Client: A tryptophan stands out on one helix of my target, an antitermination protein, and my 66-residue minibinder is modelled around it.

The target is: MSNEKLEAYKKEFVEWGRWVRCDPDRLSYPSSWFEMIMRDNIPCSSVSPNITDDRAMAIDKAVSRLSRYSVLQYQIFVLYFAKNIPEYKIAKMADMRVFSNGRIKNARNIIKENLSGAMGYVIAFLENNA

The starting binder is: MKKWERQRIEIIAEIKQKARETAKSDPILSALYRQAARGLKKAKSKKEFINALIVAYLKIEIHLSQ

The predicted pose of the binder on its target:
Amino acid sequence: MSNEKLEAYKKEFVEWGRWVRCDPDRLSYPSSWFEMIMRDNIPCSSVSPNITDDRAMAIDKAVSRLSRYSVLQYQIFVLYFAKNIPEYKIAKMADMRVFSNGRIKNARNIIKENLSGAMGYVIAFLENNA
Amino acid sequence: MKKWERQRIEIIAEIKQKARETAKSDPILSALYRQAARGLKKAKSKKEFINALIVAYLKIEIHLSQ
């Protein structure tokens, strides 16, 4: 897959994130924790998402399948594209020493690899049109 | 009481229950739940509460994925 094609997918996922933030009831949340995180959203802007409802629903279906495949990858995908938290901040939060233990070794690589895996899963689902 | 403060009380209770349920089967996960509860108790604003929840959720899910 070309870098141009990958960047086009990333732009669509950003627009899917906007679509979600405009109506959080569209999502099915795997836990009350995650629902609470996601419902503390930046308010939807007055500018409509640049994506059709049909395309956003197709992406949402793929993300739902991702949640059954890997809760971690789903979580990272949604934090990145819907909650709009940049990758470096997700990694920093995962490595945060707020607690006396529970430090995560190689958090930067874990987040990078799982975000890449999440995108690959969603793209593969969309291209197979299951 | 503000809505997020009620939510904080409720989710801390849920987390403590999960810590008890996993104490024998996955002691590391149980410790992560207890640490999450302590972190959530320290939150002084909605912003701090949400950030603490994201941190806890990420750490728990990374552990579960290993």

How do they fit together?

Consultant: That tryptophan is target W33, which forms a hydrophobic patch with F34, M36 and I37. The binder's third helix runs across it to a second patch around target L79, I90, M93 and A94, while its first helix lies against target W33 and M36. All structures and binding changes here are computed predictions, not measurements. Each mutant is compared with the reference, the best design so far.

Client: So if I introduce Y57→H and L58→W, does predicted binding go down?

Consultant: Yes, it drops sharply. In the reference, binder Y57 hydrogen-bonds to target S31 and rests on W33, F34 and Q75, while binder L58 nestles against target L79, I90 and A94. The mutant cannot be placed reliably. Tryptophan may be too bulky there, but either mutation could be responsible.

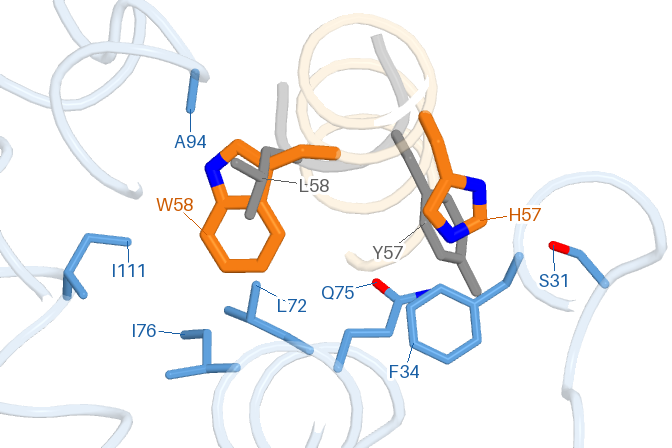
Y57→H and L58→W, with old side chains gray and new ones orange, near target residues in blue, including S31, F34, Q75 and A94. Only one of the repeated predictions is pictured each time, with dashes for its possible hydrogen bonds; only those that persist from model to model count as bonds in the text.

Client: Hypothetically, would I54→Y with L58→K make binding worse or better?

Consultant: Much worse, by prediction. Binder I54 bridges the two patches, touching target I37, L79 and M93. The mutant has no dependable pose, plausibly because a larger ring and a charge now face a greasy surface.

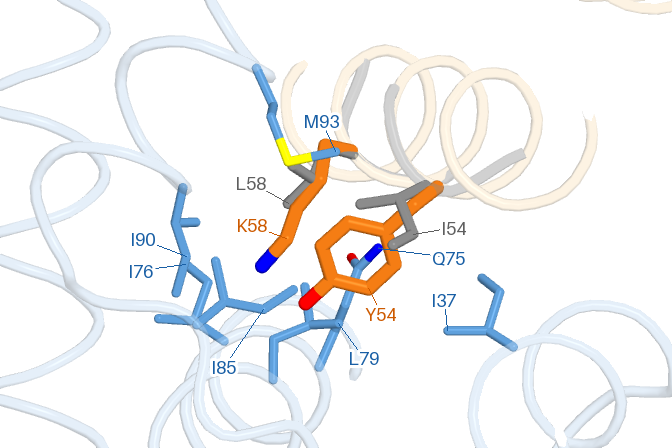
I54→Y and L58→K laid onto the reference pose, near target I37, L79, I90 and M93.

Client: Is Y33→F in the binder likely to strengthen binding?

Consultant: No, it is predicted to be neutral. This second-helix tyrosine touches target W33, whereas phenylalanine finds no lasting partner, and binder A31 now meets target F99. The tyrosine's contact seems dispensable. The starting design remains the reference.

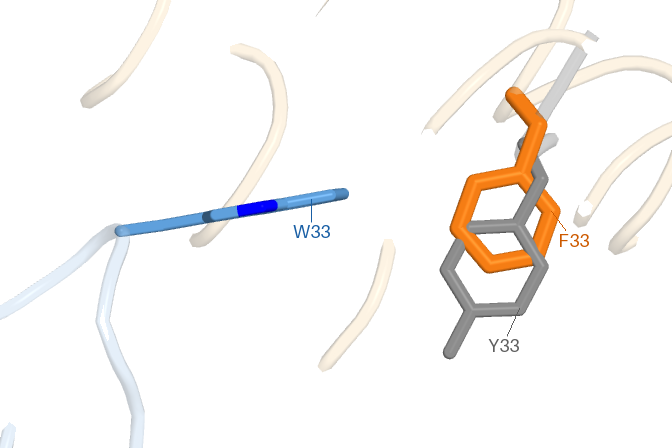
Binder Y33→F beside target W33.

Client: Sort I11→T with E61→Y into one of three bins: stronger binder, weaker binder, or no change.

Consultant: No change is predicted. On the first helix, threonine keeps isoleucine's contact with target W33 but loses M36. On the third, tyrosine keeps glutamate's contacts with target V71 and L72 but loses Q75. Binder I50 also trades target D40 for N41. Both mutations may be tolerated, or their effects may cancel; neither is kept.

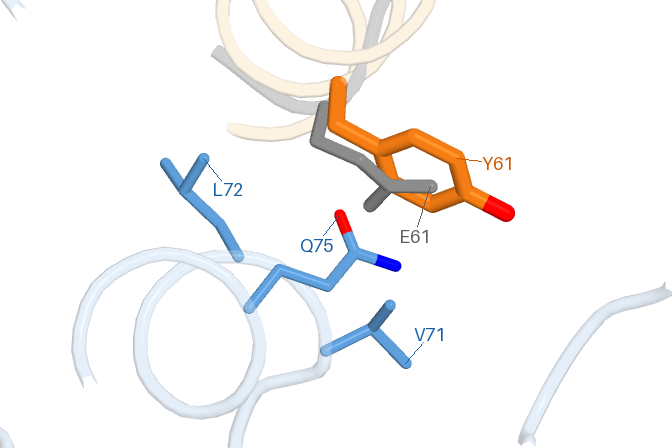
E61→Y beside target V71, L72 and Q75.

Client: Which better describes the mutant with L58→V and I62→V: stronger than the reference, or weaker?

Consultant: Far weaker, as modelled. Binder V58 touches target M93 and A94 but no longer reaches L79 or I90. Near the helix end, binder V62 keeps target I110 and loses L72 and I104. The shorter side chains probably leave hydrophobic space unfilled, despite a new contact between binder L32 and target M96.

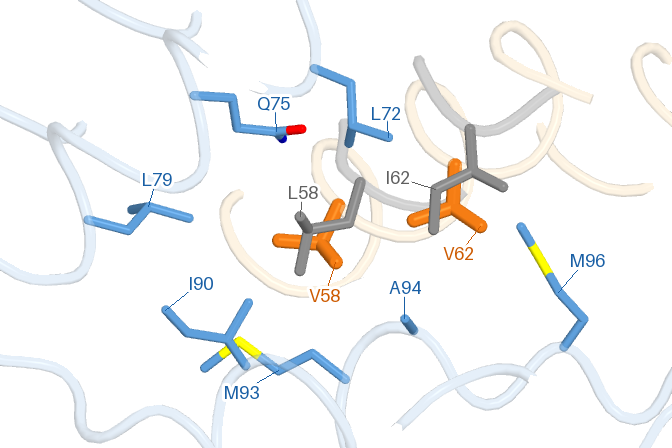
L58→V and I62→V near target L72, L79, I90, M93 and A94.

Client: If I introduce L58→K alone, does binding go down?

Consultant: Yes, predicted binding drops steeply, and no trustworthy pose emerges. Here position 58 is isolated. The likely cause is the cost of burying a charged amine among target L79, I90 and A94, which offer no opposite charge to make up for the lost water.

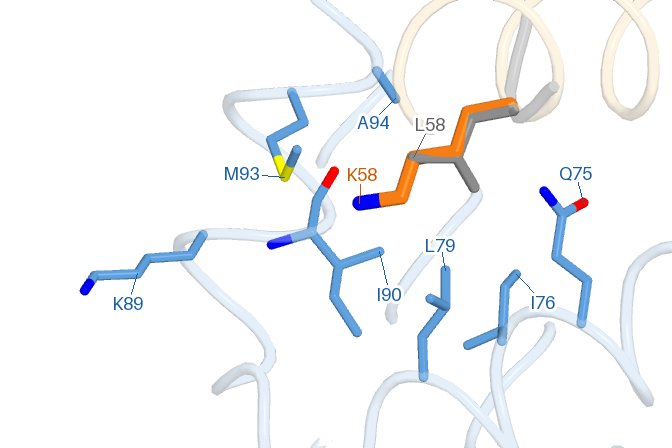
L58→K laid onto the reference pose, near target L79, I90 and A94.

Client: Would I11→F with Y57→I make this binder worse or better?

Consultant: Better, by prediction, so this mutant becomes the reference. Binder F11 keeps target W33 and M36 as partners. Binder I57 gives up the hydrogen bond to target S31 and the contact with Q75, retains W33 and F34, and adds I37. Elsewhere, binder L32 meets target M96, and binder K59 hydrogen-bonds to the backbone of target D95. A closer nonpolar fit around the tryptophan may explain the gain, though neither mutation can take sole credit.

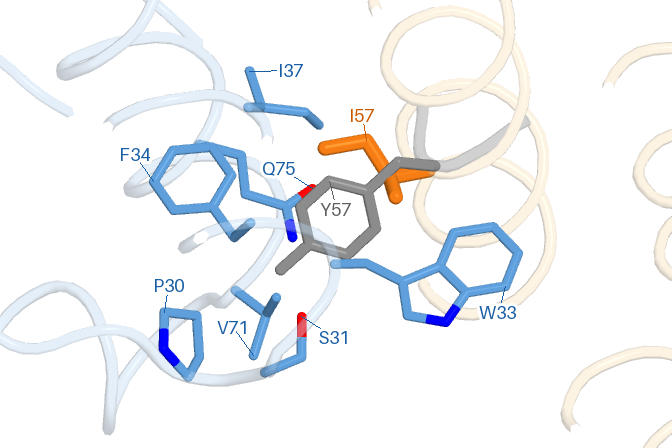
Y57→I among target S31, W33, F34, I37 and Q75.

Client: Is F11→W with L58→K likely to strengthen binding?

Consultant: No, it is expected to weaken it greatly. Binder F11 covers target W33 and M36 in the reference, and binder L58 fills the second patch, but the mutant's placement is uncertain. Since L58→K is damaging by itself in the starting design, this says little about tryptophan at 11.

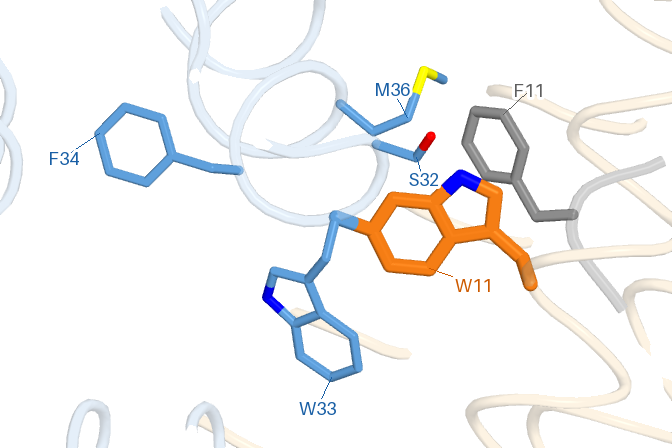
F11→W near target S32, W33, F34 and M36.

Client: Which bin takes F49→W with I50→Y: stronger, weaker, or no change?

Consultant: Weaker, by a wide predicted margin. Early in the third helix, binder F49 leans on target M36, while tryptophan makes no consistent contact. Binder Y50 keeps isoleucine's partners, target M36, I37 and D40, and adds N41, but binder N51 loses target M93. The larger rings may disturb how the helix sits.

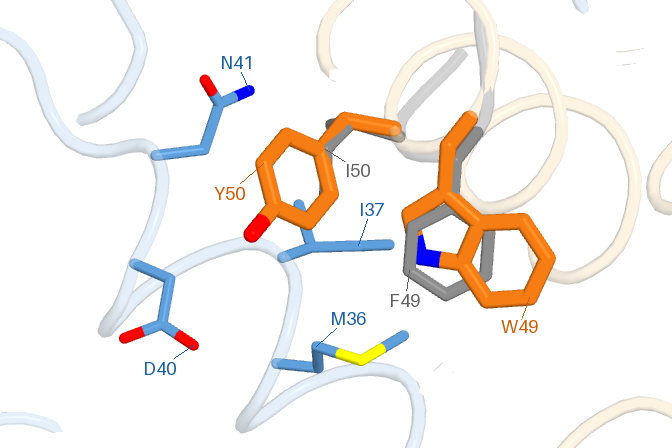
F49→W and I50→Y near target M36, I37, D40 and N41.

Client: Is the mutant with N51→M and L53→N a stronger binder than the reference, or a weaker one?

Consultant: A much weaker one, as computed. Position 51 touches target M93 either way. Binder L53 sits against target W33, M36 and I37; asparagine keeps I37 and hydrogen-bonds to W33 but loses M36. Binder Q7, F11 and K46 also lose packing against target M36, W33 and D40, respectively. I suspect the hydrogen bond poorly replaces leucine's hydrophobic bulk, though the mutations are not separated.

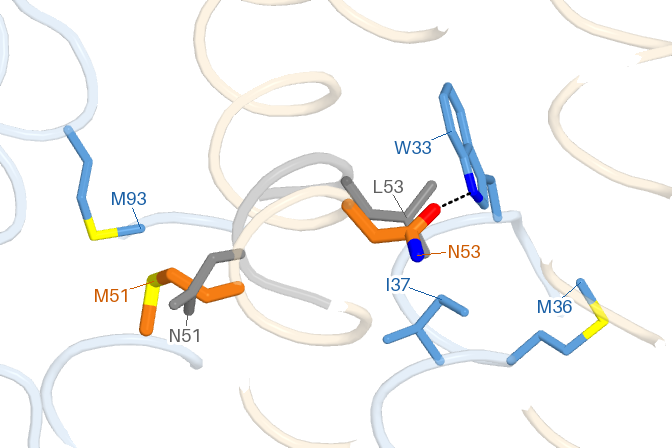
N51→M and L53→N near target W33, M36, I37 and M93.

Client: So if I introduce L32→M and L58→F, does binding go down?

Consultant: Yes, it falls heavily in the prediction. Binder L32 reaches target M96 and F99 from the second helix, and binder L58 meets target L79, I90, M93 and A94. The mutant yields no credible arrangement. A rigid ring may not fit the leucine's space, although the methionine could contribute.

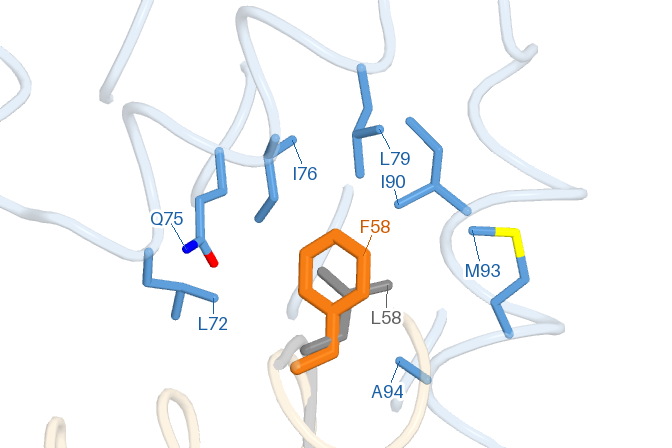
L58→F among target L79, I90, M93 and A94.

Client: Hypothetically, would I50→N with K59→A be worse or better?

Consultant: Far worse for predicted binding. Binder I50 lies on target M36, I37 and D40, while binder K59 contacts target A94, M96 and the backbone of D95. With no reliable mutant pose, I can only infer that removing nonpolar surface at both patches is costly.

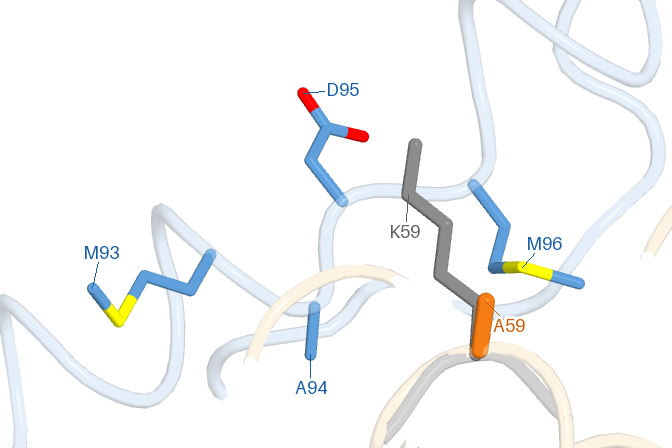
K59→A laid onto the reference pose, near target M93, A94, D95 and M96.

Client: Is K46→R with K59→D likely to strengthen binding?

Consultant: No, the prediction is neutral, so neither is kept. Arginine preserves lysine's salt bridge to target D40. Binder D59 still touches target M96 but loses A94 and the backbone hydrogen bond to D95, suggesting that this bond is not essential.

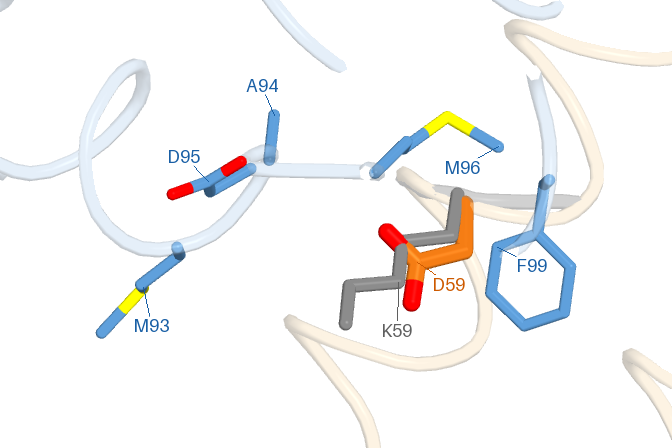
K59→D near target A94, D95 and M96.

Client: Sort V55→S for me: stronger binder, weaker binder, or no change.

Consultant: Stronger binder, by prediction, and it becomes the reference. Midway along the third helix, valine simply rests against target M93. Serine keeps that contact and adds a hydrogen bond to the same residue's backbone. The small hydroxyl probably pays its way because a partner lies within reach.

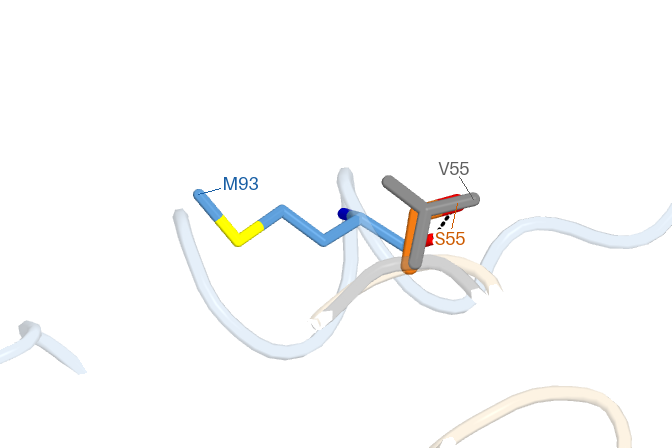
V55→S beside target M93.

Client: Which better describes I57→L: stronger than this reference, or weaker?

Consultant: Neither; it is predicted to bind equivalently. Leucine keeps target F34 and picks up Q75, while losing W33 and I37. The position seems to accept either aliphatic shape, and isoleucine stays.

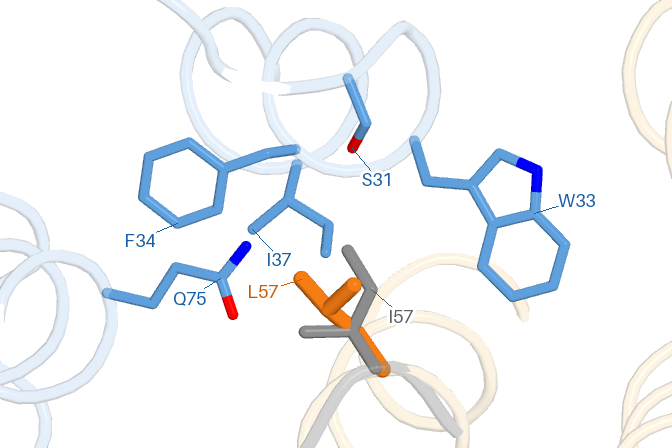
I57→L among target W33, F34, I37 and Q75.

Client: If I introduce N51→D, does binding go down?

Consultant: No, predicted binding holds steady. Both side chains touch target M93 and are similar in shape, so the added charge may stay exposed to water. The reference keeps asparagine.

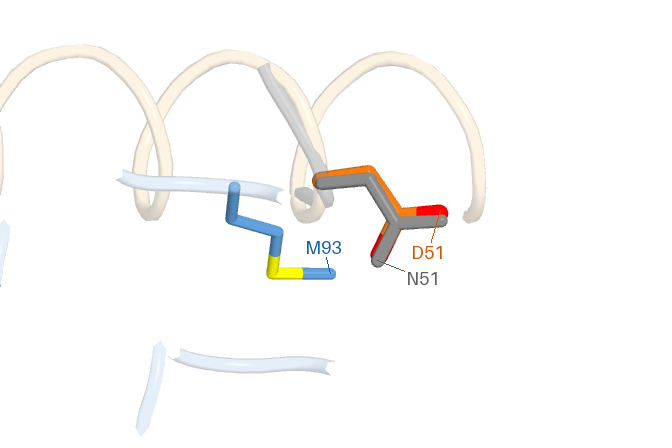
N51→D beside target M93.

Client: Would K59→M with E61→I make binding worse or better?

Consultant: Much worse, as modelled. Methionine retains lysine's contacts with target A94 and M96, while isoleucine keeps target L72 but loses V71. Binder I54 also loses target L79, and binder I60 loses target W33. That hints at a shifted helix, for which either mutation could be responsible.

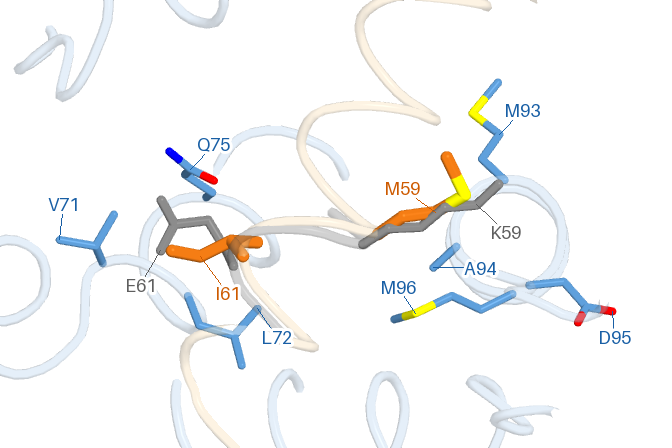
K59→M and E61→I near target V71, L72, A94 and M96.

Client: Is E61→L likely to strengthen binding?

Consultant: No, it is predicted to weaken it. Leucine keeps glutamate's contacts with target V71 and L72 and adds Q75, yet binder I60 again loses target W33. That loss may matter, but the local contacts do not explain the decline.

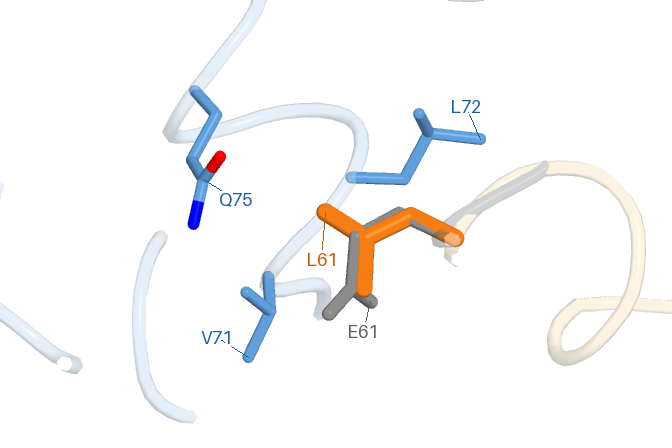
E61→L beside target V71, L72 and Q75.

Client: Which design comes out best overall?

Consultant: The one carrying I11→F, V55→S and Y57→I. It is predicted to bind far better than the start, with a confidently modelled interface.

Its sequence is: MKKWERQRIEFIAEIKQKARETAKSDPILSALYRQAARGLKKAKSKKEFINALISAILKIEIHLSQ

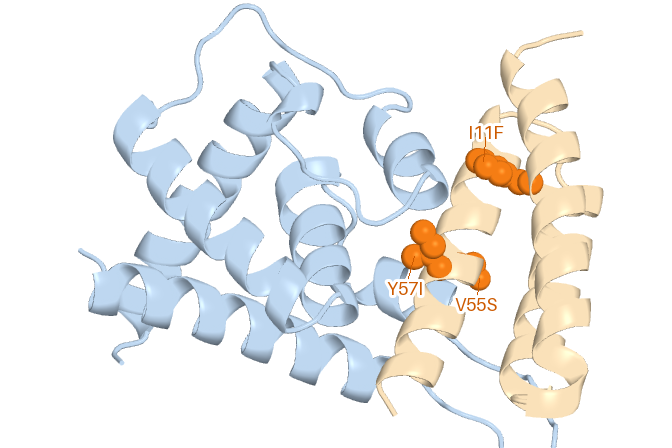
The whole final complex, with the target pale blue, the binder pale orange and the side chains that differ from the start as orange spheres.

Client: What does this target want from a binder?

Consultant: The predictions favor a helix that lays well-sized hydrophobic side chains across both patches. Binder I50, L53 and isoleucine or leucine at 57 cover the patch around target W33, supported by binder F11, F49 and I60. Binder I54 spans the patches, L58 fills the second, and I62 extends the contact to target L72 and I110. Among polar contacts, they favor serine at 55 for the backbone of target M93, and accept lysine or arginine at 46 opposite target D40. Binder positions 33 and 51 tolerate conservative changes.

The clearest thing to avoid is lysine at 58. Valine or aromatic rings there, asparagine at 50 or 53, and larger rings at 49, 50 or 54 also fare badly, though only as parts of double mutants. Extra hydrophobicity is no general remedy: at 61, the predictions favor glutamate over leucine.